# Minibinder design against a GntR family transcriptional regulator

The target was a GntR family transcriptional regulator from Gammaproteobacteria, possibly a single domain of it.

Target sequence: MRYAAEHATDEQIDLLAKALEINSQSLDNNAAFIRSDVDFHRVLAEIPGNPIFMAIHVALLDWLIAARPTVTDQALHEHNNVSYQQHIAIVDAIRRHDPDEADRALQSHLNSVSATWHAFGQTTNKKK

Starting binder: MSPKEIALARLRRIADSDISPTERRHLRRFIRSLEHGVGDNEPGILLLFLRFMDAVIEAERAAQ

A model of the two together, with the target as the first chain:
């Protein structure tokens, strides 16, 4: 995230913002939300300009989708909205070219997703 | 077969491709980390990937 805050072009920031717009329109449509979430992370991986990062993102894609928590339709909107709000905070830090805030926003996002995972995963057998 | 096993096979193929020694070294470390602890946890996979990217960026900056 620090590199993205330091070096993202206006064009790349616009692509992130477009993915967020689709996020906000897709809170109740999980297929569309996942697609916009993938696009958001794709743009982040492209910013450093190293083609290996995009290749790795593509290689991980199906596993990342499979590793998402299963949520009820009732909980889907709230889960996606939390993720969307956190993506806003990350993009705002990138717009300001503030690497420390970008790291903080990312850390907050990962802590929130981990807490959601624990709430829906409901076991500790993953420690094995 | 599993999404995890398929992803790891794809990553190993990338590690064996025409990439820099620095990229290969860090990618192989990333693959080992994924094998040992993160299997079916999206935030864990993303965290390791972000750490991998940071490590490669820092190593490439230091080599300049």
């Amino acid at each position: 995230m620090r590199y993205a805050a330091e070096h993202a072009t206006d064009e790349q920031i616009d692509l992130l913002a477009k993915a967020l717009e689709i996020n906000s329109q897709s809170l109740d449509n999980n297929a569309a939300f996942i697609r916009s979430d993938v696009d958001f992370h794709r743009v982040l991986a492209e910013i450093p300009g190293n083609p290996i990062f995009m290749a790795i993102h593509v290689a991980l894609l199906d596993w990342l989708i499979a590793a998402r928590p299963t949520v009820t339709d009732q909980a889907l909107h709230e889960h996606n909205n939390v993720s969307y709000q956190q993506h806003i905070a990350i993009v705002d830090a990138i717009r300001r070219h503030d690497p420390d805030e970008a790291d903080r926003a990312l850390q907050s996002h990962l802590n929130s997703v981990s807490a959601t995972w624990h709430a829906f995963g409901q076991t500790t057998n993953k420690k094995k | 077969m599993s999404p995890k096993e398929i992803a790891l096979a794809r990553l190993r193929r990338i590690a064996d491709s025409d990439i820099s020694p620095t990229e290969r070294r860090h990618l192989r470390r990333f693959i080992r980390s994924l094998e040992h602890g993160v299997g079916d946890n999206e935030p864990g996979i993303l965290l390791l990937f972000l750490r991998f990217m940071d490590a490669v960026i820092e190593a490439e900056r230091a080599a300049q």

All structures and binding effects described here were computed, and none was measured.

## 1. L11Q+F49Y+M53F

According to the prediction, L11Q+F49Y+M53F bound worse than its parent, the starting binder. Gln11 traded leucine's contact with target Ala59 for Leu60 and hydrogen-bonded to the Ile56 backbone. Tyr49 added a hydrogen bond to target His57, while the binder's new Phe53 kept methionine's partners. Placing polar groups against a largely hydrophobic surface may have cost more than those bonds returned.

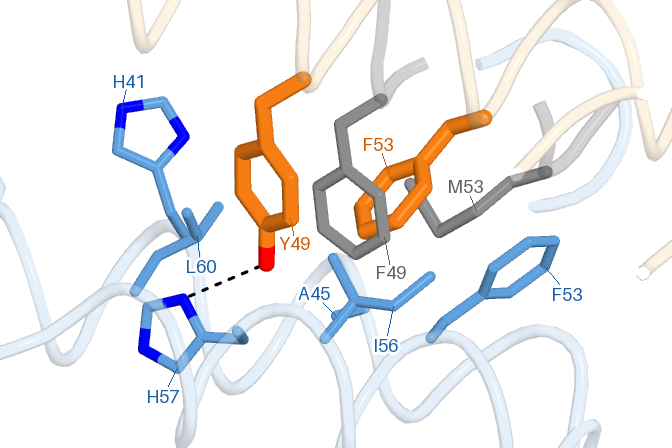
F49Y and M53F near target Ala45, Phe53, Ile56, His57 and Leu60, with old side chains gray, new ones orange and target residues blue. Throughout, dashed lines are the polar contacts of just the one model drawn; the text follows the consensus of the predictions, so the two can differ.

## 2. L11Y+F52L

The computed verdict on L11Y+F52L was detrimental. Tyr11 kept target Ile56 and Ala59 and hydrogen-bonded to the Leu60 backbone, but binder Ala7 and Phe30 lost Leu60. Leu52 only grazed target Ile56, where phenylalanine had covered both it and Phe53. Either swap could have loosened the hydrophobic packing.

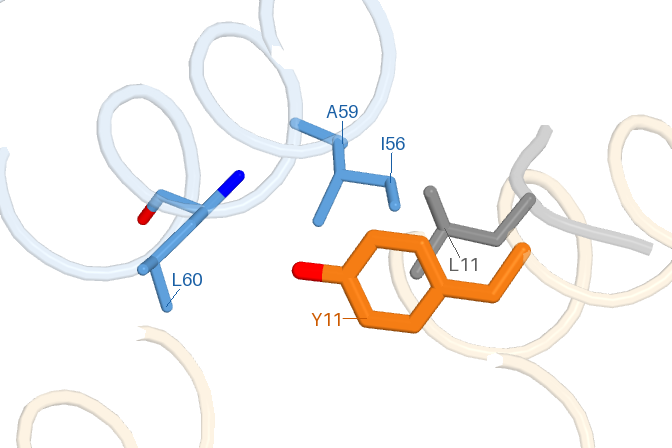
L11Y with target Ile56, Ala59 and Leu60.

## 3. I14M+D54L

The interface after I14M+D54L was predicted to be far less stable. Met14 kept target Ala55 and Ile56 but lost Ile52, and the salt bridge from binder Arg10 to target Asp62 disappeared. Position 54 stayed marginal with either side chain. These modest changes did not fully explain so large a drop.

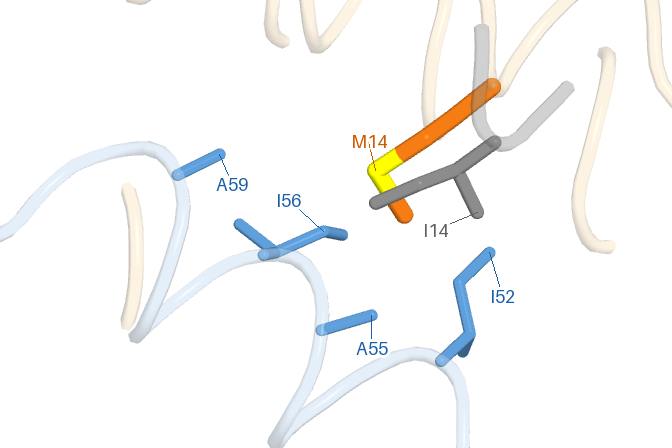
I14M with target Ile52, Ala55, Ile56 and Ala59.

## 4. L34I+L50W

For L34I+L50W, the predicted call was essentially no effect on binding, and the parent stayed. Ile34 met target Trp63 as leucine had. Trp50 reached beyond target Leu106 to Met1 and Leu44, so there appeared to be room for a large ring, though filling it brought no net benefit.

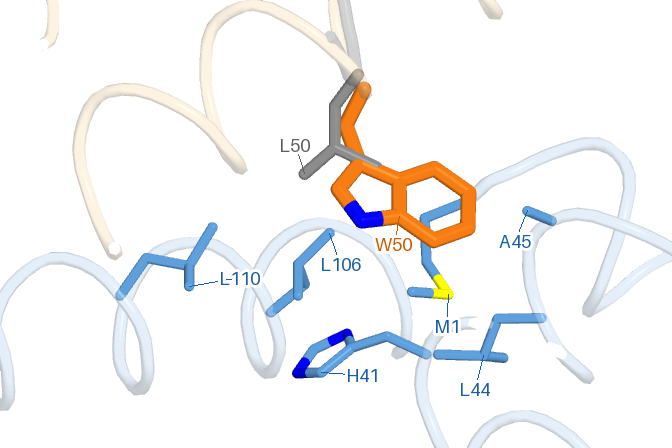
L50W with target Met1, His41, Leu44, Ala45, Leu106 and Leu110.

## 5. V38F+N41L

V38F+N41L left the binder's modelled hold about as it was. Both swaps lay in a binder loop. Position 38 made no lasting contact before or after, and Leu41 rested against target Trp117 as asparagine had. The added hydrophobicity found no new partner.

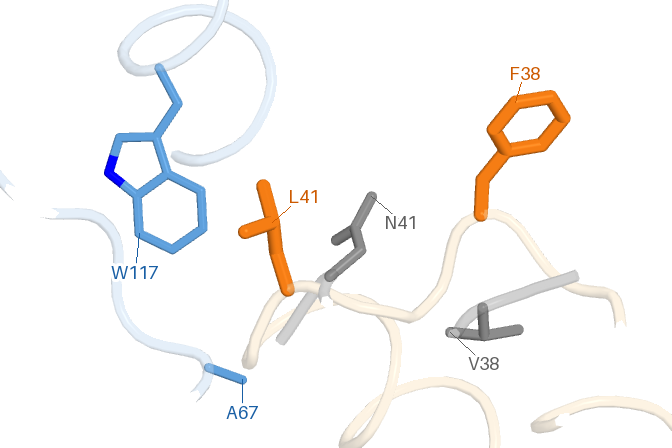
V38F and N41L with target Ala67 and Trp117.

## 6. L11E+L46V

Applied to the parent, L11E+L46V strongly disfavored predicted binding, and the mutant could not be placed reliably. Binder Leu11 had lain against target Ile56 and Ala59, and Leu46 against Leu64. A carboxylate would be costly to bury on that nonpolar surface, and valine might have fallen short of Leu64.

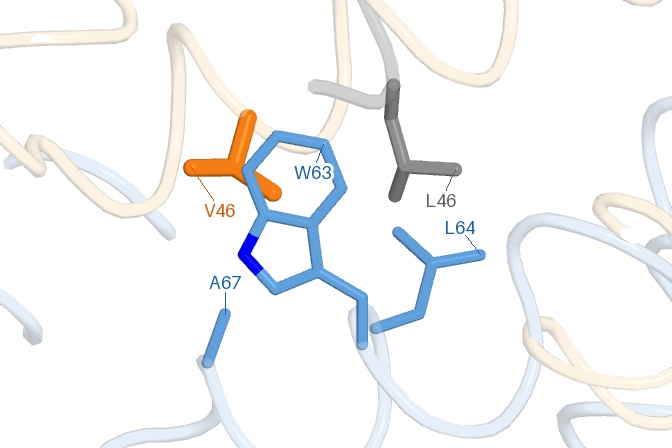
L46V laid onto the parent's pose, with target Trp63, Leu64 and Ala67.

## 7. L46R+L50E

The L46R+L50E mutant was predicted to bind better and became the parent. Arg46 kept leucine's contact with target Leu64, added His41 and formed a salt bridge with Asp37. Glu50 retained target Leu106 and hydrogen-bonded to the Met1 backbone. Both long side chains seemed to preserve packing while bringing their charged ends to suitable partners.

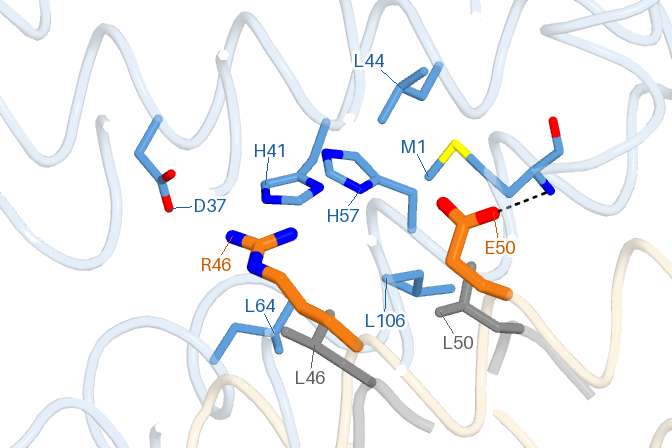
L46R and L50E with target Met1, Asp37, His41, Leu44, Leu64 and Leu106.

## 8. L47V+R61V

L47V+R61V was computed to be inconsequential. Val47 kept target Leu110 but no longer reached Leu106, and Val61 gave up arginine's faint contact with target Glu6. Neither lost contact appeared to carry much weight.

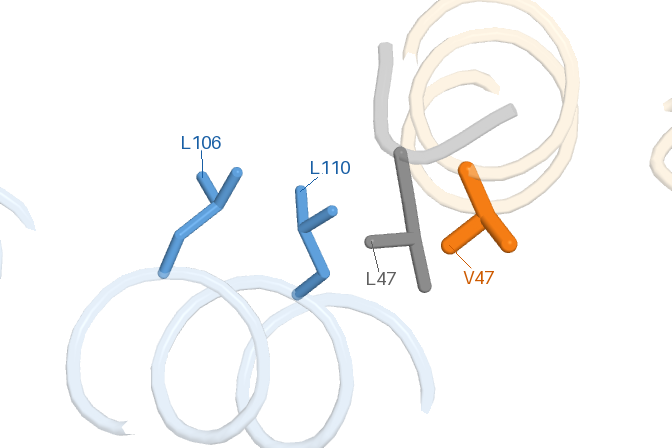
L47V with target Leu106 and Leu110.

## 9. R10K+F49A+F52M

After R10K+F49A+F52M, the modelled interface was less stable. Binder Phe49 had spanned target Phe53, Ile56, His57 and Leu60, whereas alanine merely brushed Leu60. Met52 lost target Phe53, and Lys10 did not reproduce arginine's salt bridge to Asp62. Removing the rings probably hollowed out the interface, though each swap lost something.

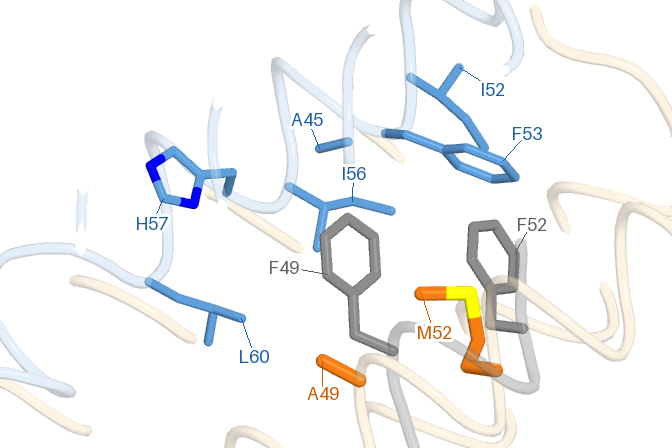
F49A and F52M with target Ala45, Ile52, Phe53, Ile56, His57 and Leu60.

## 10. I45A+L47W+F49A

The prediction for I45A+L47W+F49A was reduced binding. Ala45 kept target Trp63 but lost Leu60 and Leu64, and Ala49 again left the ring's site nearly empty. Trp47 added target Gln107, which apparently could not make up for the missing hydrophobic bulk.

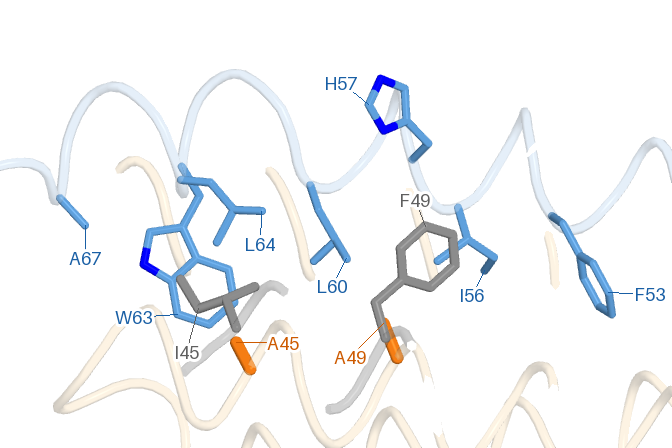
I45A and F49A with target Phe53, Ile56, His57, Leu60, Trp63, Leu64 and Ala67.

## 11. R10Y+D54E

R10Y+D54E left the predicted hold far looser, with no dependable binding arrangement. Tyrosine could not replace the salt bridge from binder Arg10 to target Asp62. In this parent, binder Asp54 hydrogen-bonded to the backbone of target Met1 and Arg2, a geometry that the longer glutamate might have upset.

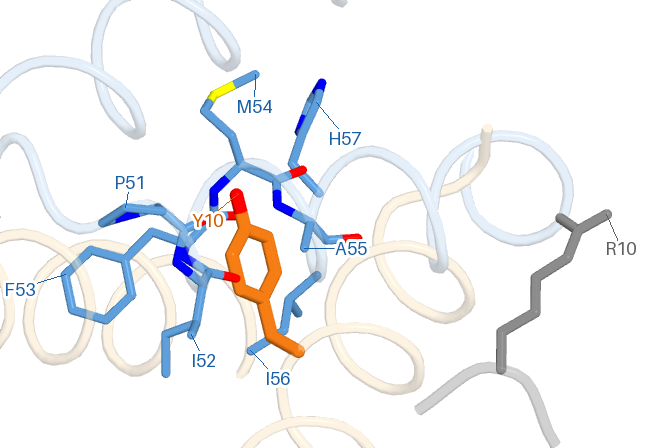
R10Y laid onto the parent's pose, with the target stretch from Pro51 to His57.

## 12. E23F+H26Y+G39S

Applied to the parent, E23F+H26Y+G39S favored computed binding, and all these swaps were carried forward. Glu23, on the binder's second helix, had touched target Ile52 and hydrogen-bonded to Asn50. Phenylalanine gave up that bond but covered Ile52, Phe53 and Ile56. This wider hydrophobic contact was the likeliest explanation, although Tyr26 and Ser39, neither of which engaged the target, could have helped indirectly.

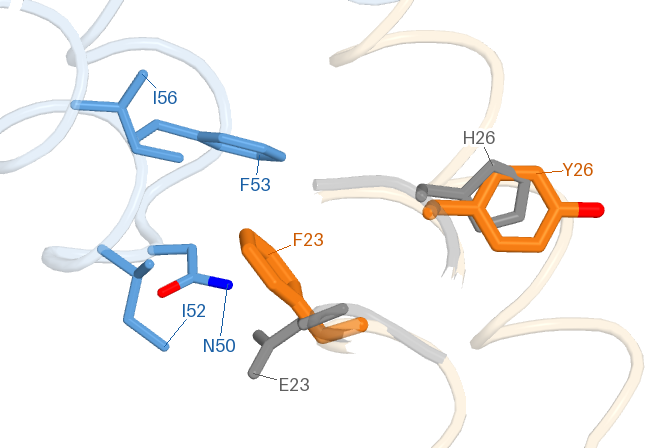
E23F and H26Y with target Asn50, Ile52, Phe53 and Ile56.

## 13. L47V+E50Y

According to the prediction, L47V+E50Y bound much like the parent, which was retained. Val47 kept target Leu106 and Leu110. Tyr50 exchanged glutamate's hydrogen bond to the Met1 backbone for one to target His41, and also reached Leu44. As with tryptophan earlier, a ring here added contacts without a clear advantage.

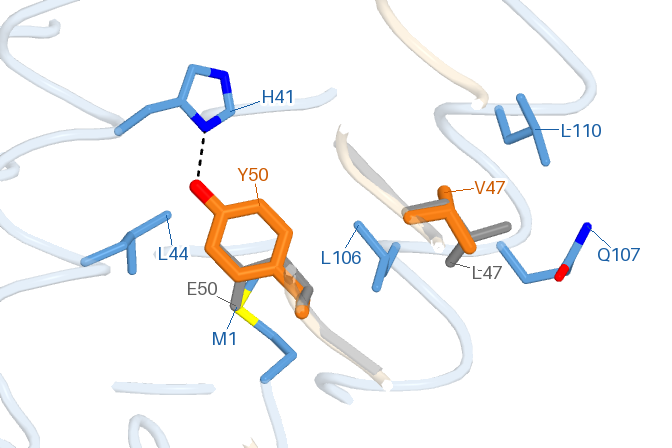
L47V and E50Y with target Met1, His41, Leu44, Leu106, Gln107 and Leu110.

## 14. K4M+F49W

The computed verdict on K4M+F49W was severely detrimental, and no trustworthy complex emerged. Binder Lys4 had leaned on target Trp63, while Phe49 sat among Ala45, Ile56, His57 and Leu60. Tryptophan may have been too bulky for that site, but a contribution from Met4 could not be excluded.

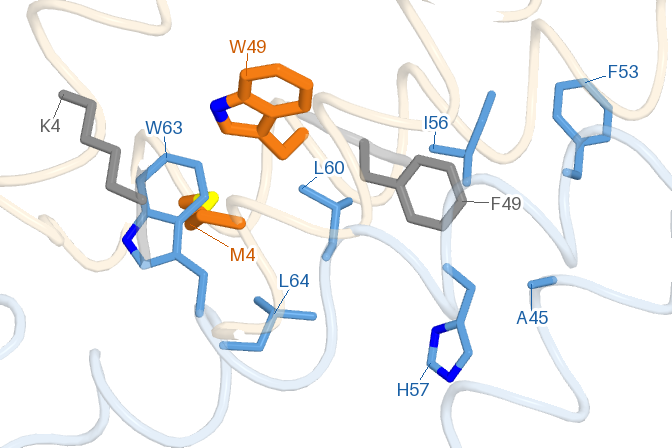
K4M and F49W laid onto the parent's pose, with target Ala45, Phe53, Ile56, His57, Leu60 and Trp63.

## 15. L8F+L11N

The interface after L8F+L11N was predicted to be much less stable, and the binder's position was uncertain. Binder Leu8 had only skimmed target Trp63, so its larger replacement was hard to assess. Asn11 would have faced target Ile56 and Ala59, repeating the apparent mismatch between a polar side chain and this nonpolar patch.

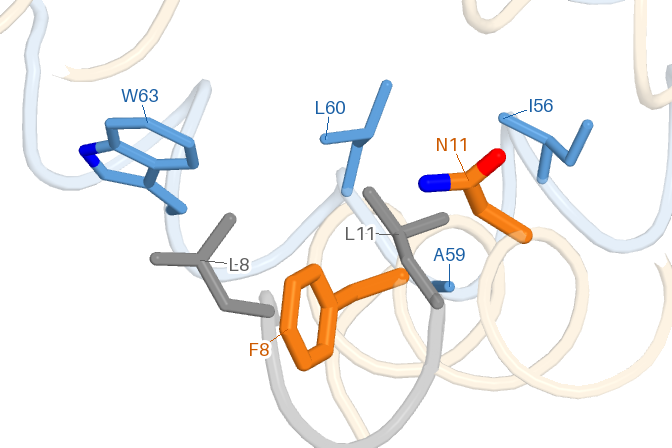
L8F and L11N laid onto the parent's pose, with target Ile56, Ala59, Leu60 and Trp63.

## 16. E42Q+R46L+E50L

The predicted call on E42Q+R46L+E50L was weaker binding. Gln42 removed a like-charge pairing with target Asp37, but lost Arg68 and the backbone hydrogen bond to Ala67. Leu46 kept target His41 and Leu64 without the Asp37 salt bridge, and Leu50 traded its Met1 hydrogen bond for more packing. Since position 50 had tolerated other residues, the losses at 42 and 46 were the likelier causes.

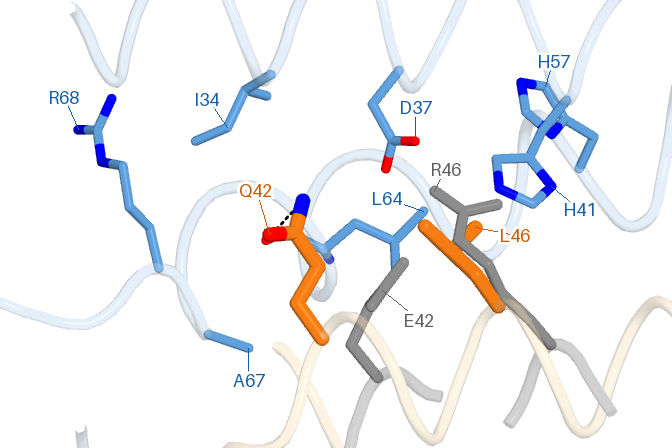
E42Q and R46L with target Asp37, His41, Leu64, Ala67 and Arg68.

## 17. F49Q+F52S

F49Q+F52S loosened the modelled hold. Of phenylalanine's partners, Gln49 retained only target Leu60, while Ser52 fell away from target Phe53 and Ile56 entirely. Smaller, polar side chains seemed unable to cover the surface that the rings had buried.

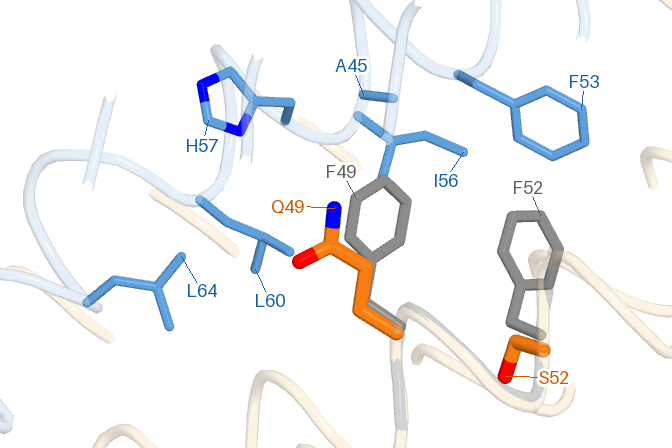
F49Q and F52S with target Ala45, Phe53, Ile56, His57, Leu60 and Leu64.

## 18. L11V+D40Q

Applied to the parent, L11V+D40Q was roughly neutral for predicted binding and was not kept. Val11 shifted from target Ile56 and Ala59 to Leu60, and loop residue Gln40 stayed as peripheral as aspartate. Valine was the only replacement at 11 found in a mutant that matched its parent, suggesting a preference for aliphatic side chains.

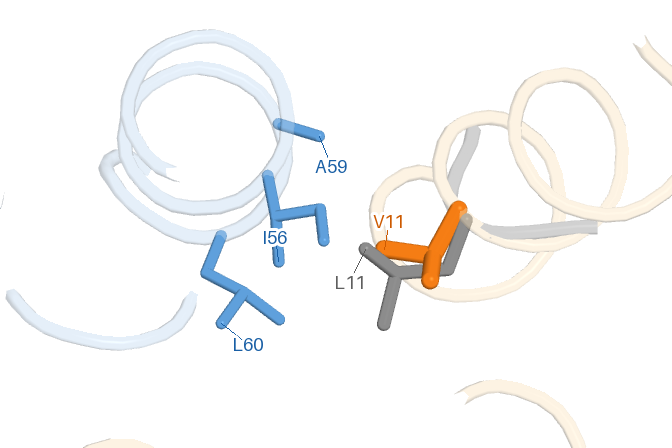
L11V with target Ile56, Ala59 and Leu60.

## Final design

The best design was mutant 12, carrying E23F+H26Y+G39S+L46R+L50E. It was predicted to bind far better than the starting binder, and its interface was modelled with confidence.

Final binder: MSPKEIALARLRRIADSDISPTFRRYLRRFIRSLEHGVSDNEPGIRLLFERFMDAVIEAERAAQ

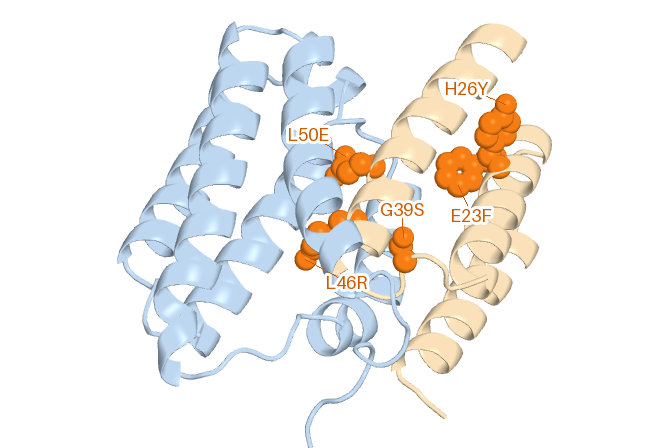
The whole final complex, with the target pale blue, the binder pale orange and side chains that differ from the start as orange spheres.

## What the target wants from a binder

The predictions favored hydrophobic coverage of the target face running from Ile52 through Phe53, Ile56 and Leu60 to Leu64. On the binder, this meant phenylalanine at 23, 49 and 52, leucine or valine at 11, and isoleucine at 14 and 45. Every mutant that replaced Phe49 or Phe52 was predicted to bind worse, although swaps always came in groups, so individual roles remain inferences.

Around that face, the models favored polar groups with specific partners: binder Arg46 with target Asp37, Arg10 with Asp62, Glu42 beside Ala67 and Arg68, and Asp54 against the N-terminal backbone. Binder position 50 accepted glutamate or a large ring, and positions 34, 38, 40, 41, 47 and 61 tolerated the swaps seen in neutral mutants.

The predictions argued against polar or charged residues at binder position 11, against shrinking or enlarging Phe49, and against giving up the Arg10 or Arg46 salt bridges. Extra hydrogen bonds or hydrophobic contacts did not by themselves ensure better predicted binding.